# Fitting an antibody to the charged loops of dsat_2422

How can one binding site satisfy both positive and negative charges while covering a hydrophobic patch beside them? That is the problem posed by the bacterial UPF0434 protein dsat_2422. Its loops present arginine and aspartate side chains, which are costly to take out of water unless a partner supplies hydrogen bonds or an opposite charge.

Target sequence: MALNPELLQILVCPRCKADIELTPEEDGLICRACGVAYPIVDDIPVMLVEEAIPLNEWEEKRPSAKK

The binder is an antibody Fv, with its heavy and light chains each numbered sequentially.

Starting design: VH: QVQLQQPGAELVKPGASVKLSCKASGYTFTDISANWVKQRPGQGLEWIGNVFSDFNLINYNEKFKNKATLTVDTSSSTAYMQLSSLTSDDSAFYYCVRLEGILWAYWGQGTLVTVSA VL: EIVMTQAAPSVPVTPGESVSISCRSSKSLRLSKGNTYLNWFLQRPGQSPQLLIYRASDRYSGVPDRFSGSGSETAFTLRTSRVEAEDVGVYYCMQNVEALATFGSGTKLELK

The predicted pose of the binder on its target:
Amino acid sequence: MALNPELLQILVCPRCKADIELTPEEDGLICRACGVAYPIVDDIPVMLVEEAIPLNEWEEKRPSAKK
Amino acid sequence: QVQLQQPGAELVKPGASVKLSCKASGYTFTDISANWVKQRPGQGLEWIGNVFSDFNLINYNEKFKNKATLTVDTSSSTAYMQLSSLTSDDSAFYYCVRLEGILWAYWGQGTLVTVSA
Amino acid sequence: EIVMTQAAPSVPVTPGESVSISCRSSKSLRLSKGNTYLNWFLQRPGQSPQLLIYRASDRYSGVPDRFSGSGSETAFTLRTSRVEAEDVGVYYCMQNVEALATFGSGTKLELK
């Protein structure tokens, strides 16, 4: 089930409040300014600073890669 | 009201290292994330890297990856940048910058590093 | 890397004039929600840079309203009406649309 588009419009980076963008695989939300992505697990965005994954580690650690 | 305290100057010899400090005051926050910027005298600005203390994340400009080492000390609200293997090209002002959200609002006065043989 | 270009290295001014300073980026600084992550700084002689404009057009707290920013995507303008002596210095544009921040080369505002 895809993430609700209306929710995407209101979500911001919890750290810097900048706009976030969906990853191409739709398994994360990128904050380009911070250089991290927040995982989406079972269609639930994990918008917690401590769960953010650096973009240079994203391909290895993203939710879909672990399956 | 927010103040970032940096030493005014450092005189160092080629080949040595220097550790620059940036102490925040006037804050009540526990987060001491910082950005570092280089400016050679009379020239432009270059981003070196940052530390996000709350992400436990350090980002480097590739140009400075083997030159700079960024750390933080949360107990003293101080961010540090160590510059290694100094050459005359490292002579510059070095600013610390703290963000207000995404805003580059709080700049230290800069430390002038002079590398002199 | 996003390259920021300020074509004019300096602009001579007479106090009271209005001036514009231009900046271009090699890539769009606009994200999907329409926000544009372009900033302007003033560095007065002997001082550190200070933030003037963020998100292309938003004035930072305490910045006089004679400063305004405009532009979109890749082309940006900082305007100051009624230039004052304390406006002398070097103006830098900077993008923070991504973590690797980059600055323009600066445009010096000089009294004639």
């Amino acid at each position: 089930m895809a993430l609700n588009p209306e929710l995407l419009q209101i979500l911001v980076c919890p750290r810097c409040k900048a706009d976030i963008e969906l990853t191409p695989e739709e398994d994360g939300l990128i904050c380009r300014a911070c250089g991290v992505a927040y995982p989406i697990v079972d269609d639930i965005p994990v918008m917690l600073v401590e769960e953010a994954i650096p973009l240079n580690e994203w391909e290895e650690k993203r939710p879909s890669a672990k399956k | 009201q927010v103040q970032l305290q940096q030493p005014g100057a450092e005189l160092v010899k080629p080949g040595a290292s220097v550790k620059l400090s940036c102490k925040a005051s006037g804050y009540t926050f526990t987060d001491i994330s910082a950005n570092w910027v280089k400016q050679r005298p009379g020239q432009g600005l270059e981003w070196i890297g940052n530390v996000f203390s709350d992400f436990n994340l350090i980002n480097y400009n590739e140009k400075f990856k083997n030159k700079a080492t960024l750390t933080v000390d949360t107990s003293s609200s101080t961010a540090y940048m160590q510059l290694s293997s100094l050459t005359s090209d490292d002579s510059a002002f070095y600013y610390c910058v703290r963000l207000e959200g995404i805003l580059w609002a709080y700049w230290g006065q800069g430390t002038l590093v002079t590398v002199s043989a | 890397e996003i390259v920021m270009t300020q074509a004019a290295p300096s602009v001579p001014v007479t106090p009271g004039e209005s001036v514009s300073i231009s900046c271009r980026s090699s890539k769009s600084l606009r994200l999907s929600k329409g926000n544009t992550y372009l900033n302007w700084f003033l560095q007065r002689p002997g001082q550190s840079p200070q933030l003037l404009i963020y998100r292309a057009s938003d004035r930072y707290s305490g910045v006089p309203d004679r400063f305004s920013g405009s532009g979109s995507e890749t082309a940006f303008t900082l305007r100051t009406s009624r230039v004052e002596a304390e406006d002398v210095g070097v103006y830098y544009c900077m993008q923070n649309v991504e973590a690797l921040a980059t600055f323009g080369s600066g445009t010096k505002l000089e009294l004639k």

In the starting model, the heavy chain surrounds target R15 and covers a patch that includes target C34, V36 and V49. The light chain meets target D19 and R32. All structures and binding outcomes here are computed predictions, with no experimental measurement behind them. Each trial is compared with the parent sequence, meaning the best design up to that point.

## 1. Heavy D54V and heavy L57K

Problem: What happens when heavy D54V removes a negative charge from CDR-H2 and heavy L57K adds a positive one?

Solution: Computed binding goes down. In the parent sequence, heavy D54 forms a salt bridge with target R15 and touches target V49, while heavy L57 rests on target P54. The variant has no reliable bound structure, but valine cannot form that bridge, and a more positive loop probably suits the arginine poorly.

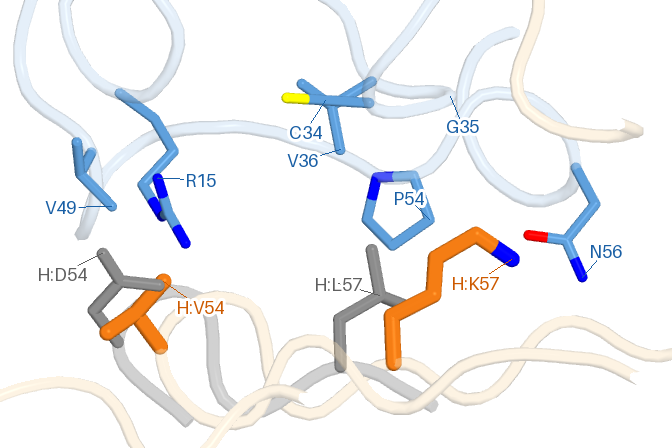
Heavy D54V and L57K near target R15, V49 and P54, with old side chains in gray, new ones in orange and target residues in blue. Here and below, any dashes link polar atoms that lie close in one sampled model; a bond that most other predictions lack is treated as absent in the text.

## 2. Heavy D31T and light N96Y

Problem: How does heavy D31T in CDR-H1 fare alongside light N96Y in CDR-L3?

Solution: The pair is predicted to be deleterious. Heavy D31 also makes a salt bridge to target R15, whereas light N96 only grazes target A33. The new contacts are uncertain, so the cause could be the missing charge, the bulkier tyrosine or both.

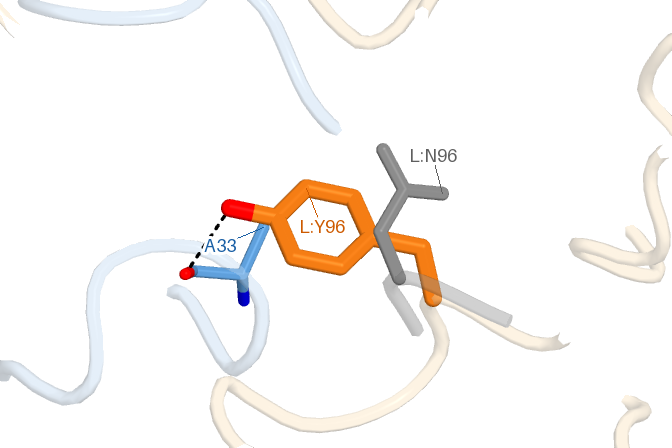
Light N96Y beside target A33.

## 3. Heavy F55P and light Y37N

Problem: What follows when heavy F55P and light Y37N remove aromatic rings from CDR-H2 and CDR-L1?

Solution: The modelled interaction gets weaker. Heavy F55 lies against target R15, C34, V36, Y38, V49 and A52. Light Y37 covers target A18 and D19, hydrogen bonding to the aspartate's backbone and side chain. The variant cannot be placed with confidence, but proline and asparagine seem too small to do the work of these rings.

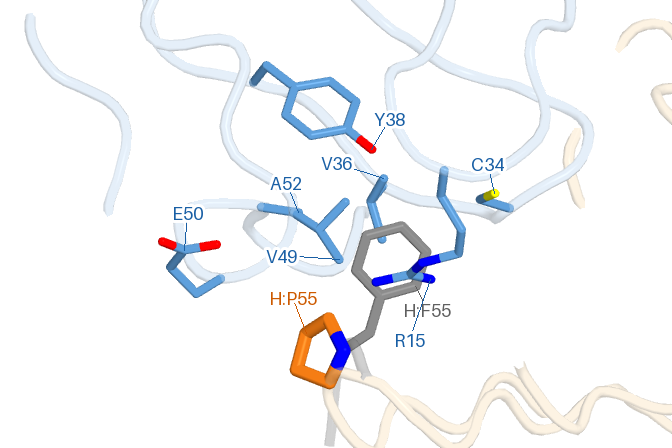
Heavy F55P among target R15, C34, V36, Y38, V49 and A52.

## 4. Heavy D54E and light L31S

Problem: Heavy D54E lengthens an acid in CDR-H2, and light L31S puts a small polar group in CDR-L1. What is their joint effect?

Solution: They are expected to reduce affinity. Heavy D54 pairs with target R15, and light L31 leans on target D19 and R32. Glutamate keeps the charge but may displace it, while serine offers less packing surface. Both explanations are inferences, since no dependable pose emerges.

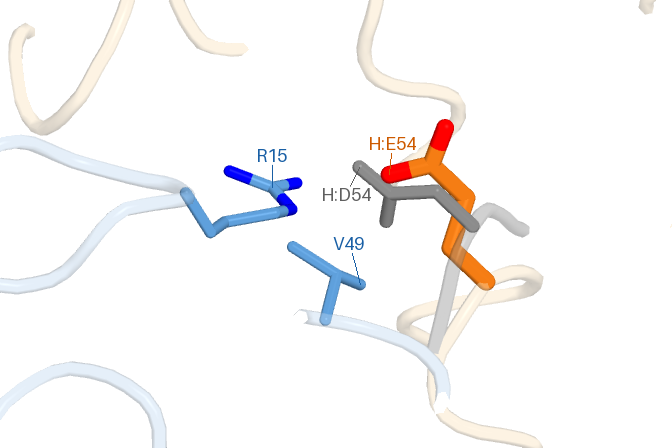
Heavy D54E with target R15 and V49.

## 5. Heavy D54E and light K33N

Problem: What if heavy D54E is paired instead with light K33N in CDR-L1?

Solution: Computed binding goes down sharply. Light K33 hydrogen bonds to the backbone of target Q9 and L11 and lies along target Q9 and D19. The variant's placement is unresolved, but asparagine plausibly lacks the reach and charge for this role. The longer acid facing target R15 may share the blame.

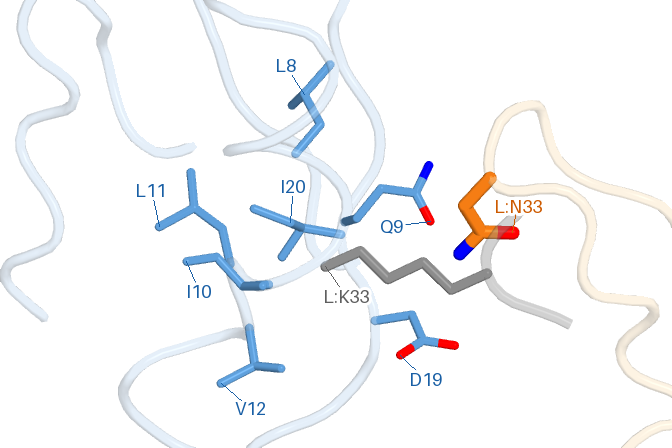
Light K33N near target L8, Q9, L11 and D19.

## 6. Light S32R and light Y37V

Problem: Within CDR-L1, light S32R enlarges one side chain and light Y37V shrinks another. How does the design respond?

Solution: The combination is predicted to be damaging. Light S32 only skims target I20 and E21, while light Y37 hydrogen bonds to target D19. Valine has no hydroxyl for those bonds, which is a likely cost. Without a trustworthy structure, the arginine's part is unknown.

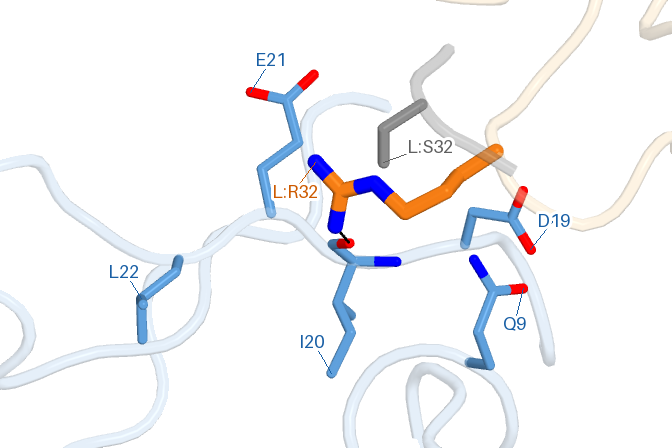
Light S32R near target D19, I20 and E21.

## 7. Light S32V and light V97A

Problem: What comes of two modest changes, light S32V in CDR-L1 and light V97A in CDR-L3?

Solution: Together they weaken the modelled interaction. Both original residues sit at the rim, light S32 by target I20 and E21, and light V97 by target R32 and A33. These faint contacts do not explain the loss, and the variant offers no clear pose.

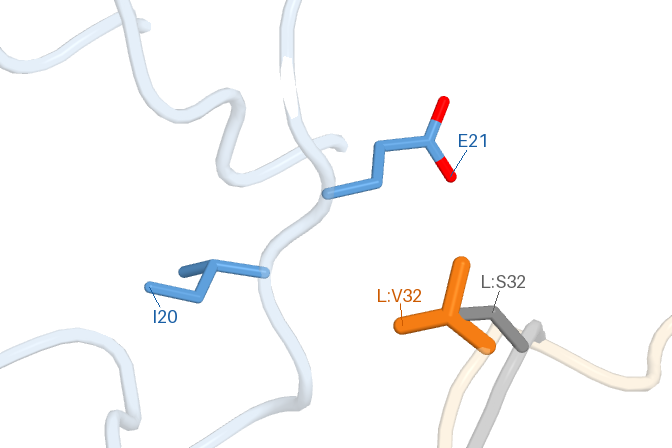
Light S32V beside target I20 and E21.

## 8. Heavy F52K and heavy L57R

Problem: How does CDR-H2 fare when heavy F52K and heavy L57R swap hydrophobic side chains for basic ones?

Solution: This is predicted to be strongly deleterious. Heavy F52 sits against target R15 and C34, and heavy L57 against target P54. Where the replacements lie is uncertain, but they probably sacrifice nonpolar packing while bringing positive charge toward the target's arginine.

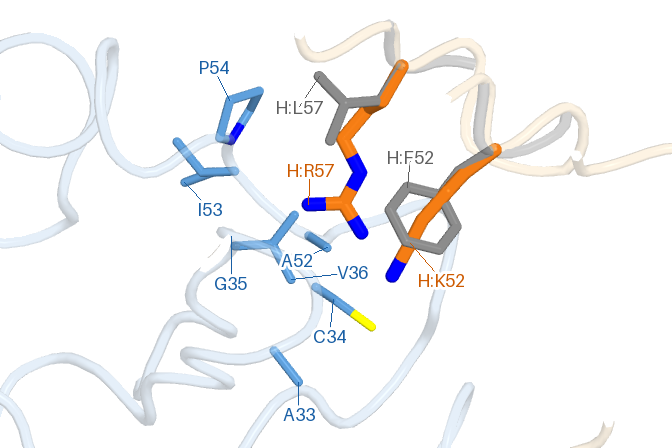
Heavy F52K and L57R, laid onto the parent sequence's pose, near target C34, V36 and P54.

## 9. Light N35K and light E98V

Problem: Light N35K adds a base to CDR-L1, and light E98V takes an acid from CDR-L3. Which way does the prediction move?

Solution: Affinity is expected to fall. Light N35 hydrogen bonds to target D19, and light E98 forms a salt bridge with target R32. Lysine could attract the aspartate but may be too long here, and valine offers the arginine no polar partner. No firm pose is available to separate these ideas.

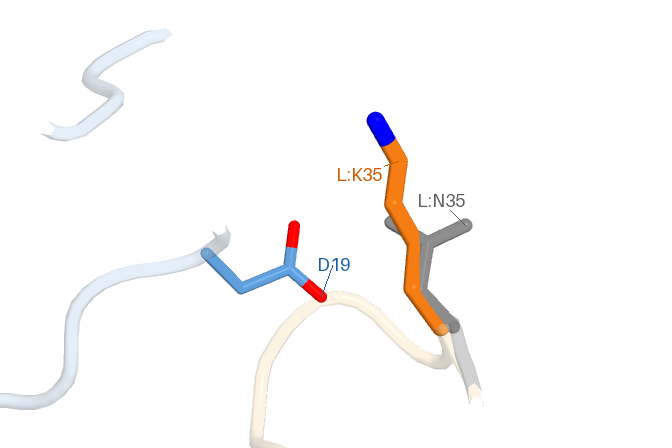
Light N35K, overlaid on the parent sequence's pose, beside target D19.

## 10. Light S32D and light N96Q

Problem: What do the polar exchanges light S32D in CDR-L1 and light N96Q in CDR-L3 do?

Solution: They lower computed binding. Light S32 makes only glancing contact with target I20 and E21, as does light N96 with target A33. The new aspartate might repel target E21, but the variant's geometry is undetermined and the old contacts explain little.

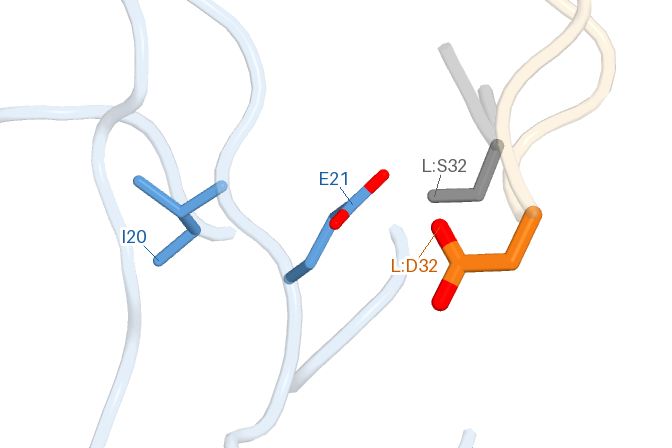
Light S32D with target I20 and E21.

## 11. Heavy F52L and light R55N

Problem: What is the effect of heavy F52L in CDR-H2 together with light R55N in CDR-L2?

Solution: The pair is predicted to be neutral, and the parent sequence is retained. Heavy L52 keeps the phenylalanine's packing against target C34 but loses that against target R15. Light R55 only brushes target K17, and its replacement has no lasting contact. Elsewhere, light V97 settles against target R32. A nonpolar side chain without a ring may therefore suffice at heavy 52.

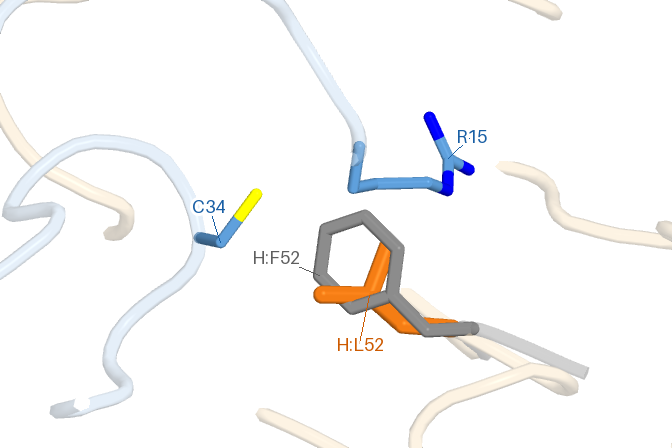
Heavy F52L beside target R15 and C34.

## 12. Light S32Q and light K33N

Problem: How does CDR-L1 respond to neighboring amides, introduced by light S32Q and light K33N?

Solution: The modelled interaction weakens. Light S32 is peripheral, near target I20 and E21, but light K33 reaches the backbone of target Q9 and L11. The new arrangement is unclear. As in trial 5, losing the lysine is a plausible cause, although neither trial isolates it.

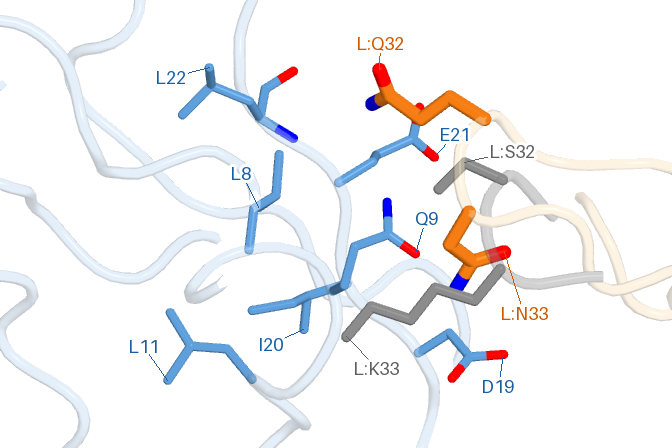
Light S32Q and K33N near target Q9, L11, D19 and E21.

## 13. Heavy L99R and light A99Y

Problem: Heavy L99R puts a charge in CDR-H3, and light A99Y puts a ring in CDR-L3. What results?

Solution: Computed binding goes up, and both changes enter the parent sequence. Heavy L99 has no consistent target contact, whereas heavy R99 hydrogen bonds to the backbone of target A33, despite lying near the like charge of target R15. Light Y99 preserves alanine's backbone hydrogen bond with target R32 and adds packing against target G35. Glycine has no side chain, so it may leave room for a ring to approach. Either change, or both, could supply the gain.

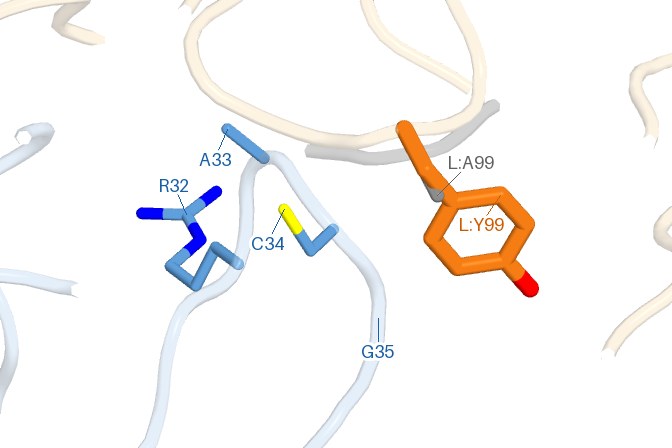
Light A99Y along target R32, A33, C34 and G35.

## 14. Heavy F52A and heavy L57F

Problem: What happens when heavy F52A and heavy L57F in effect move a ring along CDR-H2?

Solution: The move is expected to reduce affinity. Heavy A52 gives up packing against target C34 and scarcely reaches target R15, while heavy F57 keeps target P54 and adds target V36. Heavy R99 loses its hydrogen bond to target A33, and heavy I102 shifts its packing from target A33 to A18. Extra bulk at heavy 57 apparently does not make up for these losses.

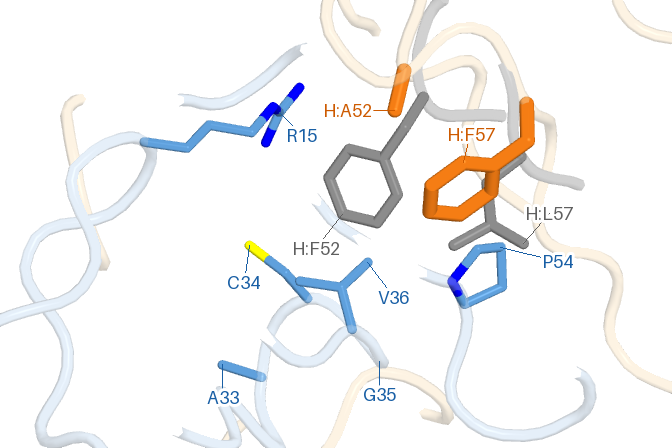
Heavy F52A and L57F near target R15, C34, V36 and P54.

## 15. Heavy L57E and light S32N

Problem: How does heavy L57E, an acid in CDR-H2, fare with light S32N in CDR-L1?

Solution: These changes are predicted to be deleterious. Heavy L57 rests on target P54, but glutamate only brushes it and target C34, G35 and V36. Light 32 grazes target E21 before and after. Although light V97 gains a backbone hydrogen bond with target A33, target R15 loses its salt bridge to heavy D31, its hydrogen bond to heavy S33 and its packing with heavy D54. A charge on the nonpolar patch may unsettle the heavy chain's fit.

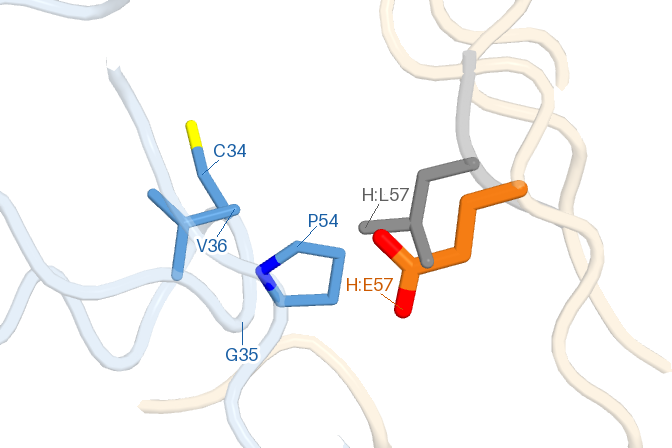
Heavy L57E facing target C34, G35, V36 and P54.

## 16. Heavy D54E and light Y99I

Problem: What does heavy D54E in CDR-H2 do in the company of light Y99I in CDR-L3?

Solution: Computed binding drops. Heavy E54 retains the salt bridge with target R15 but no longer packs against target V49. That arginine also loses its hydrogen bond to heavy S33 and its packing with heavy F52. Light I99 keeps the backbone bond to target R32 but touches target C34 in place of G35. Every variant with heavy E54 fares worse, suggesting that the acid's length matters, though another change always accompanies it.

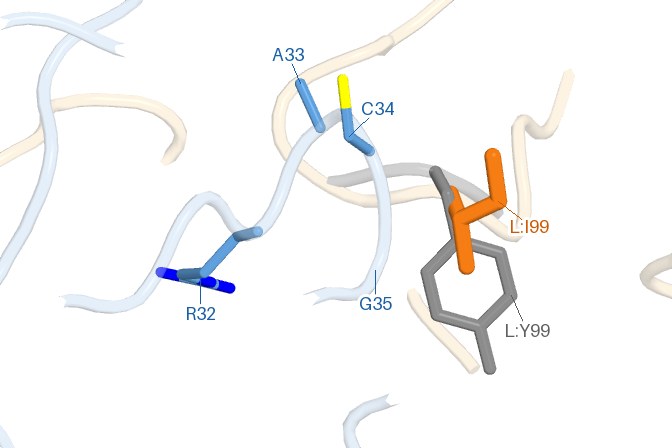
Light Y99I beside target R32, C34 and G35.

## 17. Heavy S33Y and light Y37R

Problem: Heavy S33Y brings a tyrosine into CDR-H1, while light Y37R replaces one in CDR-L1. What is the net effect?

Solution: The modelled interaction gets much weaker. Heavy S33 hydrogen bonds to target R15, and light Y37 covers target A18 and bonds to target D19. With no credible pose for the variant, the reasons are tentative. Tyrosine may crowd the space around target R15, and a flexible arginine may replace a flat ring poorly, even beside an acid.

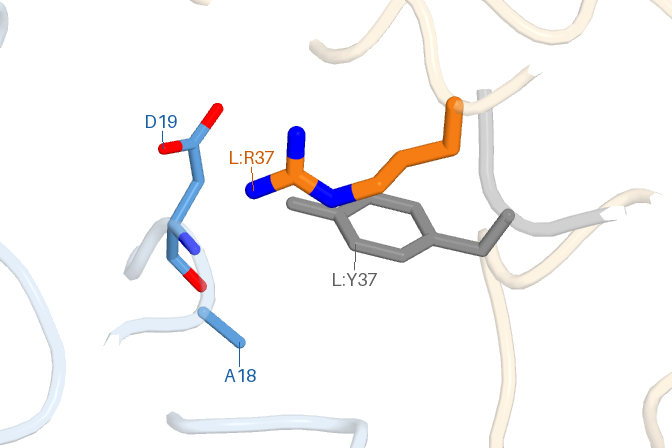
Light Y37R with target A18 and D19.

## 18. Heavy S33D and light E98Q

Problem: What follows when heavy S33D adds an acid to CDR-H1 and light E98Q neutralizes one in CDR-L3?

Solution: The pair is expected to enhance affinity, and both changes are kept. At heavy 33, a hydrogen bond to target R15 becomes a salt bridge. At light 98, a salt bridge to target R32 becomes a hydrogen bond, with packing preserved. Heavy F52 and D54 stop packing against target R15, and heavy R99 loses its bond to target A33. The added acid may help balance the clustered positive charges of target R15 and heavy R99, but its contribution cannot be separated from the glutamine's.

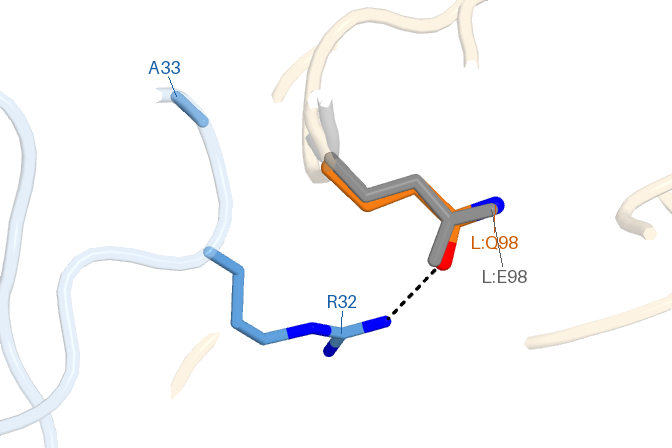
Light E98Q near target R32 and A33.

## The resulting design

The best design overall comes from trial 18 and carries heavy S33D, heavy L99R, light E98Q and light A99Y. Its predicted binding is far better than that of the starting design, and its interface is modelled with moderate confidence.

Final design: VH: QVQLQQPGAELVKPGASVKLSCKASGYTFTDIDANWVKQRPGQGLEWIGNVFSDFNLINYNEKFKNKATLTVDTSSSTAYMQLSSLTSDDSAFYYCVRREGILWAYWGQGTLVTVSA VL: EIVMTQAAPSVPVTPGESVSISCRSSKSLRLSKGNTYLNWFLQRPGQSPQLLIYRASDRYSGVPDRFSGSGSETAFTLRTSRVEAEDVGVYYCMQNVQYLATFGSGTKLELK

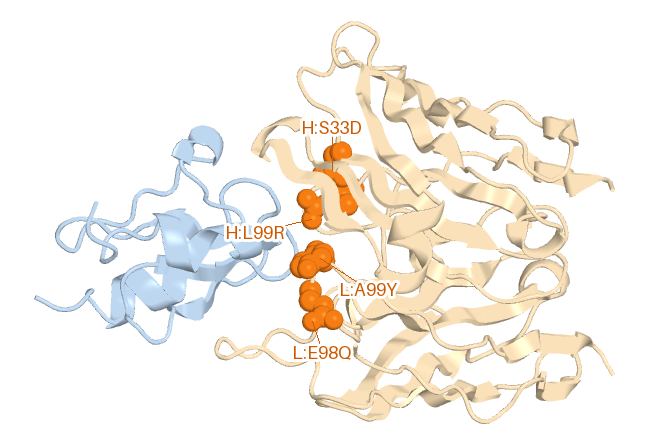
The whole final complex, with the target in pale blue, the binder in pale orange and side chains that differ from the start as orange spheres.

## What this target wants from a binder

The predictions favor short acids around target R15, with aspartates at heavy 31, 33 and 54 each forming a salt bridge. Beside them they favor nonpolar cover: phenylalanine at heavy 55, phenylalanine or possibly leucine at heavy 52, and leucine at heavy 57. Heavy I102 adds packing against target C16 and A33. Arginine at heavy 99 is compatible with this arrangement, though its own value is uncertain.

On the light chain, the models favor L31, N35 and Y37 around target D19, and a long lysine at light 33 to reach the target backbone. Target R32 appears to accept a neutral hydrogen bonding partner at light 98, while tyrosine at light 99 covers target G35.

Because all changes come in pairs, advice about single positions is inferred. The predictions argue against charges at heavy 52 and 57, a bulky ring at heavy 33, removing the acid at heavy 31, and replacing the aspartate at heavy 54. They also discourage shortening light K33 or giving up the rings of heavy F55 and light Y37. Even the rim deserves care, since every pair that alters light S32 lowers computed binding.